Design review of a minibinder for a Nocardioides DUF3263 protein

The surface covered by the binder in this work was a mostly helical patch on a DUF3263 domain-containing protein from Nocardioides. It combined exposed tryptophans and a leucine with several lysines and arginines, and took in a short loop bearing an alanine and an aspartate. The binder was a helical miniprotein of 91 residues. All structures were computed, and every reported effect rests on a model's assessment of the interface, with nothing measured.

Target sequence: MVDLSPRDRELLTVEREWWKYADAKDAAIRERLGLTPETYYRALSEIIDLPGALAHDPLLVKRLRRQRQARQRQRQEGRLGRFGGPTGH

Starting binder sequence: SRIAELQQESAELERENEHLPARKQALWKAIETGEVTPEVEALVEEAEKASGVELSGKAALEFALDFFKKAFEANEVKIDKKEDEIEKLQQ

Here is the predicted structure of the unmutated complex.
Amino acid sequence: MVDLSPRDRELLTVEREWWKYADAKDAAIRERLGLTPETYYRALSEIIDLPGALAHDPLLVKRLRRQRQARQRQRQEGRLGRFGGPTGH
Amino acid sequence: SRIAELQQESAELERENEHLPARKQALWKAIETGEVTPEVEALVEEAEKASGVELSGKAALEFALDFFKKAFEANEVKIDKKEDEIEKLQQ
């Protein structure tokens, strides 16, 4: 099993954290990770498929995988909308 | 069947958790702005009744936020345990 890089672990840490204020997460993404929110969520979607991510934070990774699967099922079952796919915070 | 019961229970917990992002936003906005809407008042009352406490002002808002954060996290643990049990029963 390949361990997560320190950067990938920090991405999961930011995602697990409960942010007190609206938009504080976006600022943390920019400041702690050097990413835009768009790039952050794209990287997160890739990271959660890694075995090392599941081992590091199984509850978070399982929740994020469930949420992604639910969105795909919603599209396939004809609940397509202008708001399909994940929206950032 | 037991699997169907676990799936239904898990789905209900997920539906409960779907409301929590909006509740979080409303409570934090109230903490930030000082503007308390009827919806925020109802959230505070729910948290205080469930916990047997009575607070006022910003402390009540912060208590409610922590209460719903803990409720979300508890539901996530319950969902994970139910998924694990389903997997074992399907072997």

Each design was made by mutating the reference, meaning the best binder up to that point, and was compared with it. All mutations were in the binder. The first reference was the starting sequence, which the model could not place on the target with any confidence.

Design 1. With E14K and D84N together, predicted affinity was essentially unaltered. The first mutation reversed a charge in the binder's first helix, and the second replaced an acid with a neutral amide in its third helix. The binder lacked a dependable placement both before and after, so neither position could be assigned a partner on the target. The starting sequence remained the reference.

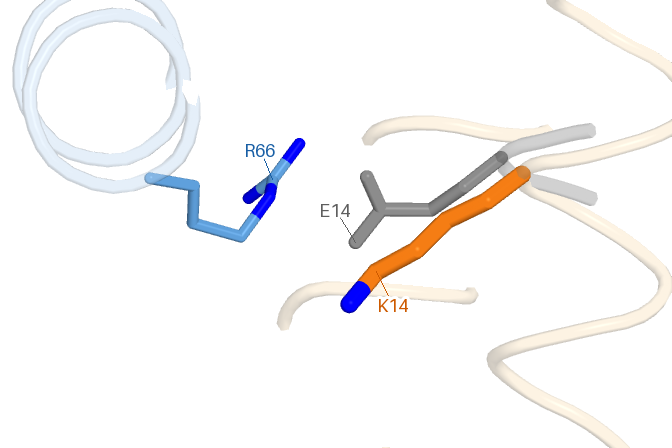
The E14K mutation near target Arg66, with the old side chain in gray, the new one in orange and the target's residues in blue, as in all the close-ups. Here and below, any dashes link polar atoms that lie close in one sampled model; some don't hold up in repeat predictions, and the text doesn't count them.

Design 2. Given D80N, modelled binding stayed about level. Asparagine kept the size of this third-helix aspartate and its ability to form hydrogen bonds, while dropping the negative charge. The complex was still too uncertain for contacts to be read from it, and the mutation was not kept.

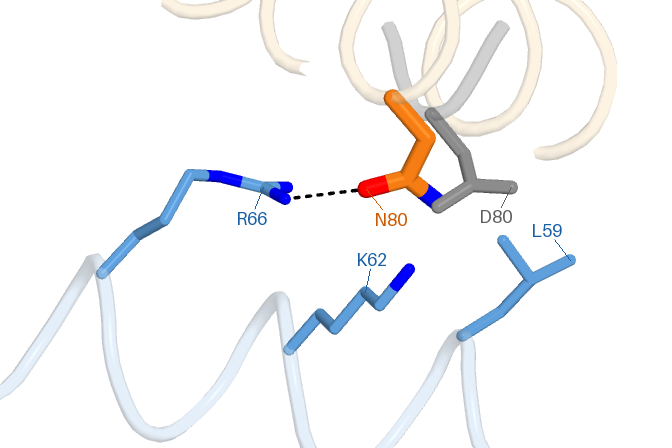
The D80N mutation, shown with target Leu59, Lys62 and Arg66.

Design 3. Introducing I79M into the reference left its predicted grip on the target much the same. A branched hydrophobic side chain in the third helix became an unbranched, more flexible one of similar volume. This conservative exchange did not settle the binder on the target, and Ile79 was retained.

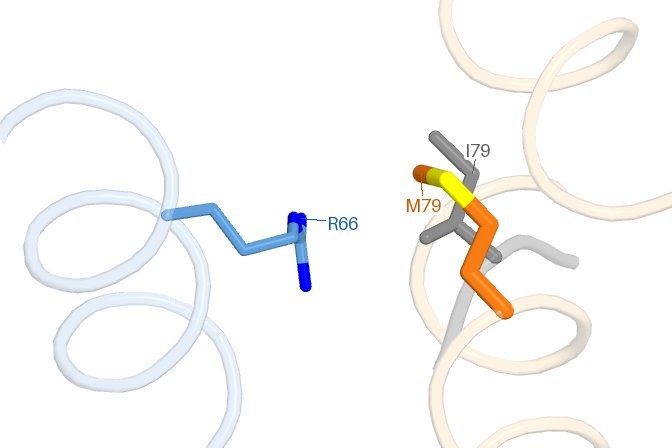
The I79M mutation beside target Arg66.

Design 4. W28R was predicted to destabilize the complex. It replaced a broad aromatic ring in the binder's first helix with a long, positively charged side chain. The added charge may have suited a target rich in arginine poorly, but neither model gave trustworthy contacts against which to check that idea. The reference kept Trp28.

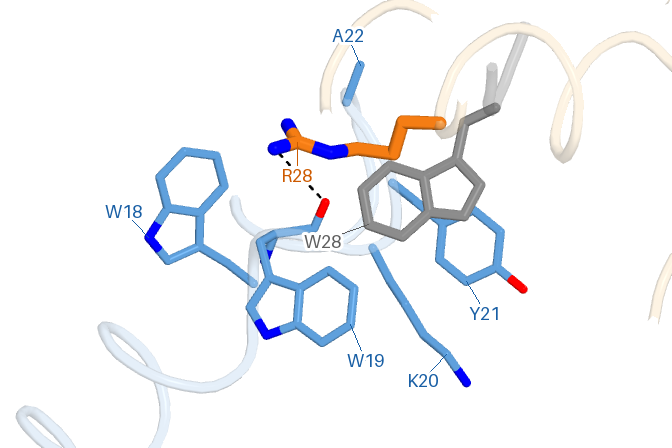
The W28R mutation, shown with target Trp18, Trp19, Lys20, Tyr21 and Ala22.

Design 5. With E76A, predicted affinity was compromised. Cutting this third-helix glutamate back to a methyl group removed both its reach and its negative charge, either of which could have been useful against a basic surface. That reading came from chemistry alone, since the binder's position was unresolved with either residue. The mutation was dropped.

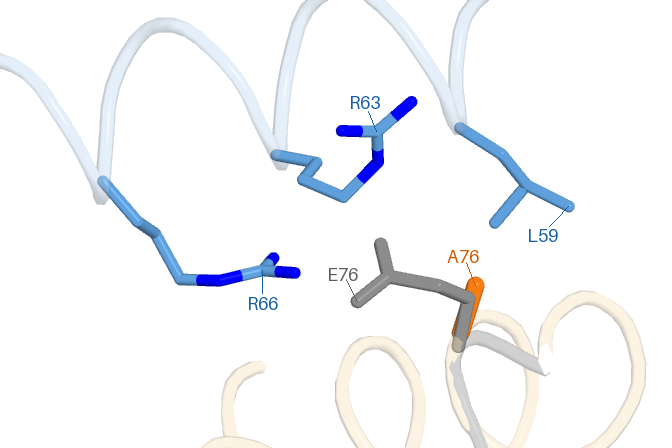
The E76A mutation, shown with target Leu59, Arg63 and Arg66.

Design 6. Given E83R, computed binding held roughly level. This was a full charge reversal toward the end of the binder's third helix, and it produced no credible docking arrangement. A neutral result in a binder that had yet to find a site said little about what the position preferred. The reference was unchanged.

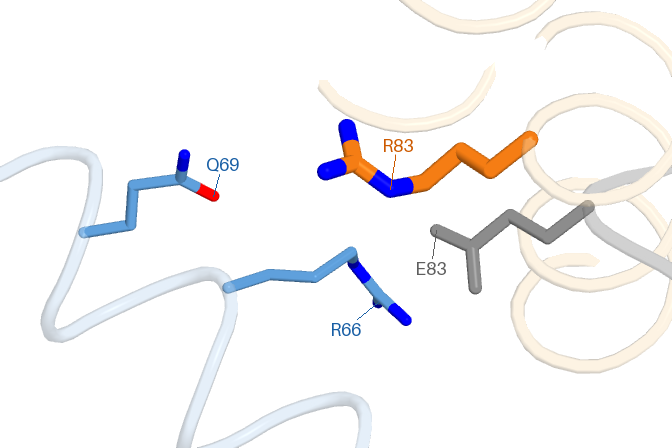
The E83R mutation near target Arg66 and Gln69.

Design 7. Adding E76F and D80H to the reference loosened its predicted grip on the target. Two acids about one turn apart on the third helix gave way to ring-bearing side chains, and the placement remained unreliable. The decline resembled the earlier one on losing Glu76, although the share due to each mutation could not be separated. Neither was kept.

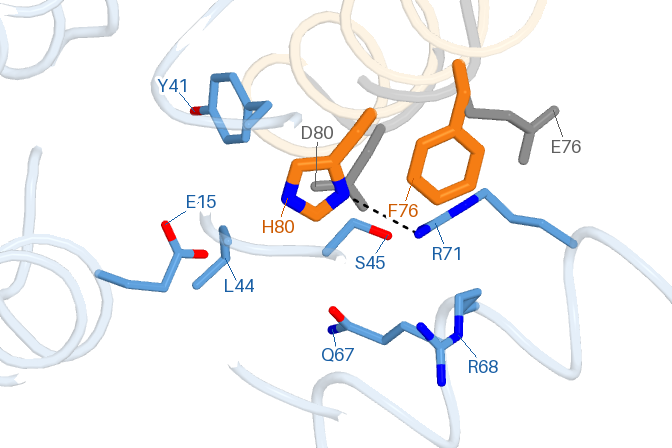
The E76F and D80H mutations, with the old binder laid onto the new pose and target Glu15, Tyr41, Leu44, Ser45, Gln67, Arg68 and Arg71 drawn.

Design 8. W28S left the predicted stability of the complex about where it was. Serine removed the first-helix ring just as arginine had, but added no charge. The comparison suggested that the earlier penalty came more from introducing arginine than from losing tryptophan, a tentative inference given that none of these binders docked convincingly. Trp28 stayed in the reference.

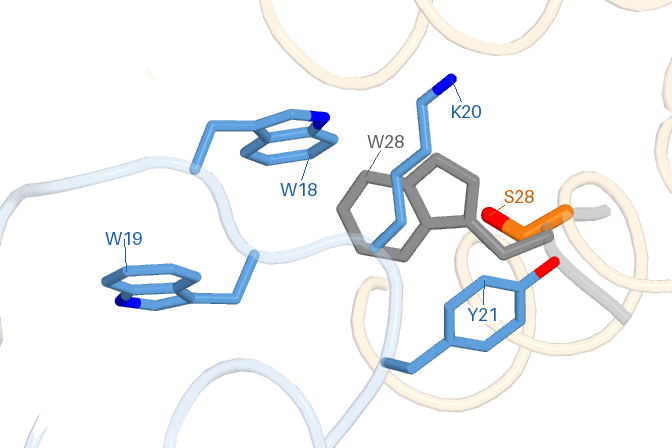
The W28S mutation, shown with target Trp18, Trp19, Lys20 and Tyr21.

Design 9. With L65K, predicted affinity showed no real change. A hydrophobic residue in the binder's third helix became a flexible, positively charged one. No firm interface was modelled with either residue, so the result could not show whether the leucine would matter in a docked binder. The mutation was not carried forward.

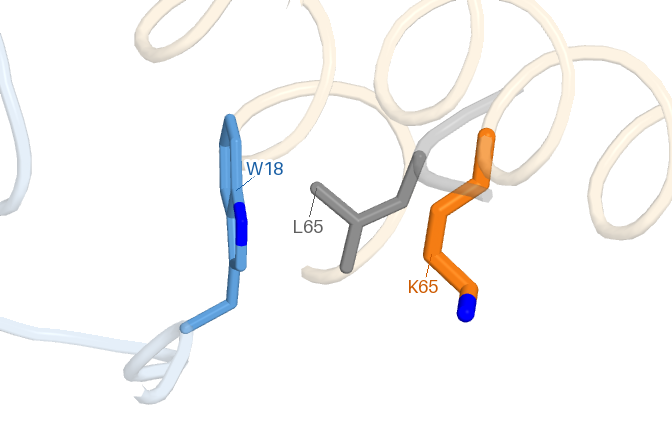
The L65K mutation near target Trp18.

Design 10. Given E76K, modelled binding dropped. Lysine preserved a long side chain at this third-helix position while reversing its charge, and again no dependable pose emerged. Alanine, phenylalanine (alongside D80H) and lysine had now all fared worse than glutamate. Loss of the carboxylate was their common feature and the simplest explanation, though no contact could confirm it. The reference kept Glu76.

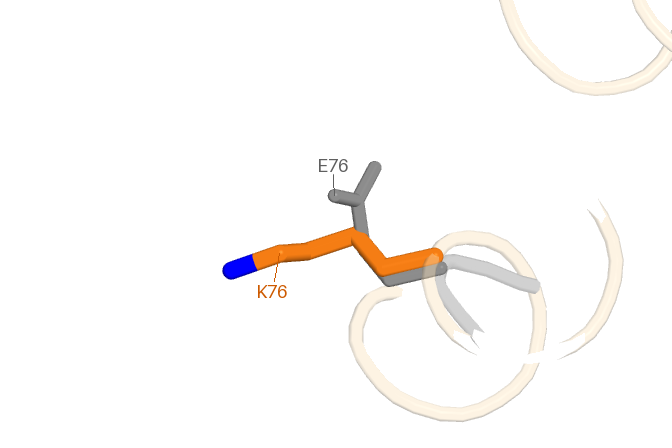
The E76K mutation, with the old binder laid onto the new pose and no target residue close enough to be drawn.

Design 11. Placing K24P and Q25I in the reference greatly tightened its predicted grip on the target. The binder went from having no settled position to having a defined one, with both new first-helix residues in the interface. Pro24 lay against target Trp18 and Trp19, and Ile25 touched both tryptophans as well as target Ala22. Two flexible polar side chains had become compact nonpolar ones, which probably covered the indole rings at a lower cost in lost hydration and mobility. Proline could also have reshaped the helix locally, since it restricts the backbone and lacks an amide hydrogen. The mutations were never tested apart, so the gain belonged to the pair. This design became the reference.

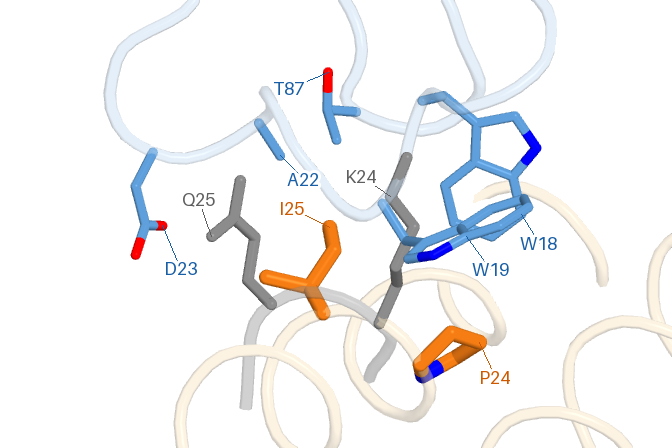
The K24P and Q25I mutations, with the old binder laid onto the new pose and target Trp18, Trp19, Ala22, Asp23 and Thr87 drawn.

Design 12. E18A and F72H together were predicted to destabilize the complex severely. Position 18 in the binder's first helix had no consistent contact with the target as either glutamate or alanine. Phe72 in the third helix had rested against target Trp18, Arg63 and Pro86, whereas His72 reached only Trp18. The smaller, more polar ring plausibly filled this space less well. The lost contacts pointed toward position 72, but an indirect effect of E18A could not be excluded. Both mutations were discarded.

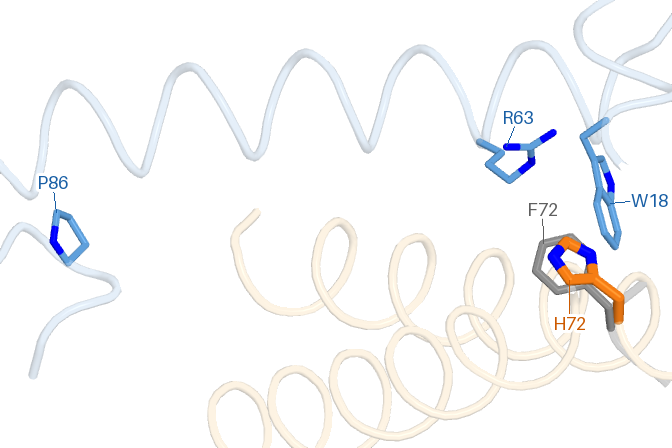
The F72H mutation, shown with target Trp18, Arg63 and Pro86.

Design 13. With I79W, predicted affinity was badly compromised. Tryptophan leaned on target Arg66 as isoleucine had, but the surrounding contacts were rearranged. Binder Glu14 and Glu76 lost their salt bridges to that arginine, and Glu76 also came away from target Leu59. Arg66 paired instead with binder Asp80, Asp84 and Glu87, farther along the third helix. The bulky ring seemed to have displaced the arginine from a better arrangement, and the new salt bridges did not make up the difference. The reference retained Ile79.

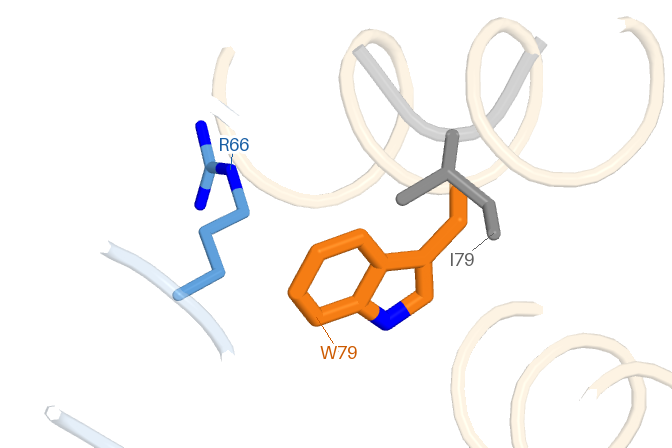
The I79W mutation beside target Arg66.

Design 14. Given E18R and E83K, computed binding fell sharply. Binder position 18 again made no lasting contact with the target. Glu83 had both lain against target Arg66 and formed a salt bridge with it, and lysine kept only the packing. The binder also shifted on the target, and its Glu14 lost a salt bridge to the same arginine. Repulsion near Arg66 was a reasonable explanation, one that would not have shown with E83R in the undocked starting binder. However, the two charge reversals were not separated, and neither was kept.

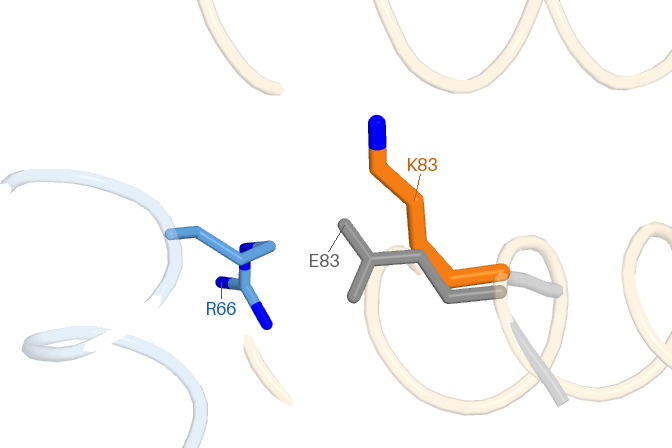
The E83K mutation beside target Arg66.

Design 15. Bringing P21A into the reference improved its predicted grip on the target. Pro21 in the first helix had packed against target Trp18 and Pro86, while alanine only grazed Trp18. The salt bridge between binder Glu83 and target Arg66 was lost as well, so the contacts did not account for the gain. One possibility was that alanine, which favors helices and restores a backbone amide hydrogen, eased strain close to Pro24. This design became the reference, carrying P21A along with K24P and Q25I.

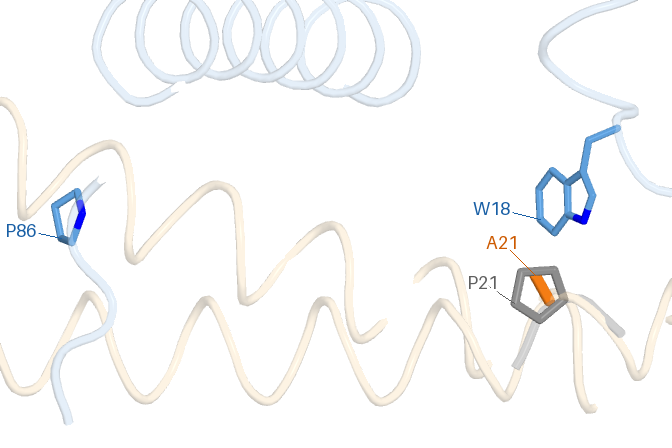
The P21A mutation, shown with target Trp18 and Pro86.

Design 16. D80N, made this time in the docked reference, was predicted to stabilize the complex. Asp80 had packed against target Lys62 and formed a salt bridge with it. Asparagine kept the packing, gave up the bridge and hydrogen-bonded to target Arg66. Binder Glu83 regained its salt bridge to Arg66, while binder Glu76 lost one to target Arg63. A neutral amide may have relieved crowding among the nearby acids and let them arrange better around Arg66. The same mutation had made no difference in Design 2, presumably because there had been no settled interface to refine. It was carried forward into the new reference.

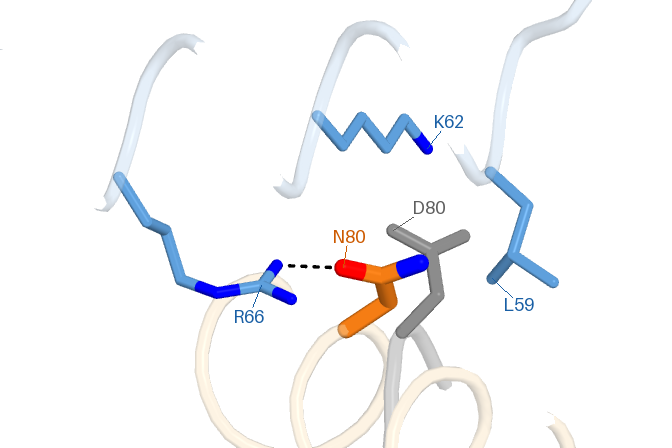
The D80N mutation, shown with target Leu59, Lys62 and Arg66.

Design 17. With I79K, predicted affinity was heavily compromised. Ile79 had supplied a nonpolar surface against target Arg66, and with lysine there the model could no longer place the binder reliably. A positive charge next to the arginine was probably repulsive. Taken with the tryptophan result, this suggested a preference for an uncharged side chain of moderate size. The neutral result for methionine was compatible with that view, though it came from an undocked binder. The mutation was not kept.

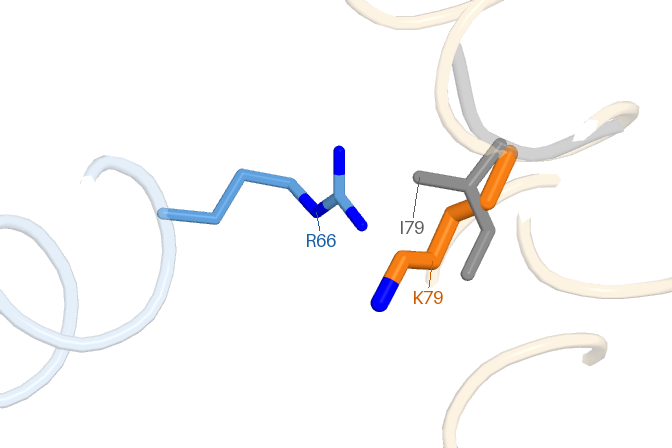
The I79K mutation beside target Arg66, with the variant laid onto the earlier design's pose.

The best binder overall was Design 16, which carried P21A, K24P, Q25I and D80N. Its predicted binding was far better than that of the starting sequence, and its interface was modelled with confidence.

Final binder sequence: SRIAELQQESAELERENEHLAARPIALWKAIETGEVTPEVEALVEEAEKASGVELSGKAALEFALDFFKKAFEANEVKINKKEDEIEKLQQ

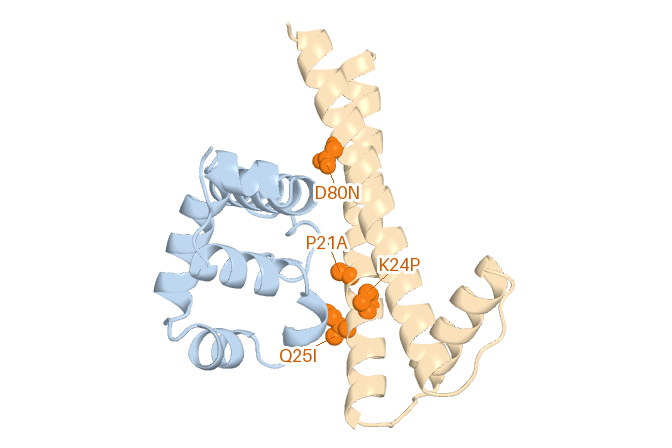
The whole final complex, with the target in pale blue, the binder in pale orange and the side chains that differ from the start as orange spheres.

Against this target, the predictions favored first of all a nonpolar cover for its Trp18 and Trp19. The binder's Pro24 and Ile25, introduced together, brought the decisive gain. In the final model Pro24 rested on Trp19, and Ile25 spanned both rings and target Ala22. A small residue was preferred at binder position 21, where alanine ended up against Trp18 and hydrogen-bonded to it through the backbone. Binder Phe72 lay against both Trp18 and target Arg63, and a hydrophobic ring appeared the safer choice there. Binder Trp28, Leu65 and Lys69 completed the cover of Trp19, with Trp28 also touching target Lys20. Nearby, binder Lys29 paired with target Asp23. None of these last four binder positions was varied in a docked design, so their requirements remained open.

The predictions also favored a particular mix of side chains around the target's Arg66. Binder Glu14, Glu76 and Glu83 formed salt bridges with it, Ile79 provided compact nonpolar packing, and Asn80 offered a neutral hydrogen-bonding partner that also rested on target Lys62. Glu76 additionally lay against target Leu59 and Arg63, and binder Glu73 joined it on Leu59. The models argued against replacing Glu76 and against a bulky or positive residue at position 79. Less firmly, since each came with a second mutation, they disfavored histidine at 72 and lysine at 83. They gave no support to adding salt bridges for their own sake, and favored keeping the tryptophans covered and the arrangement around Arg66 intact.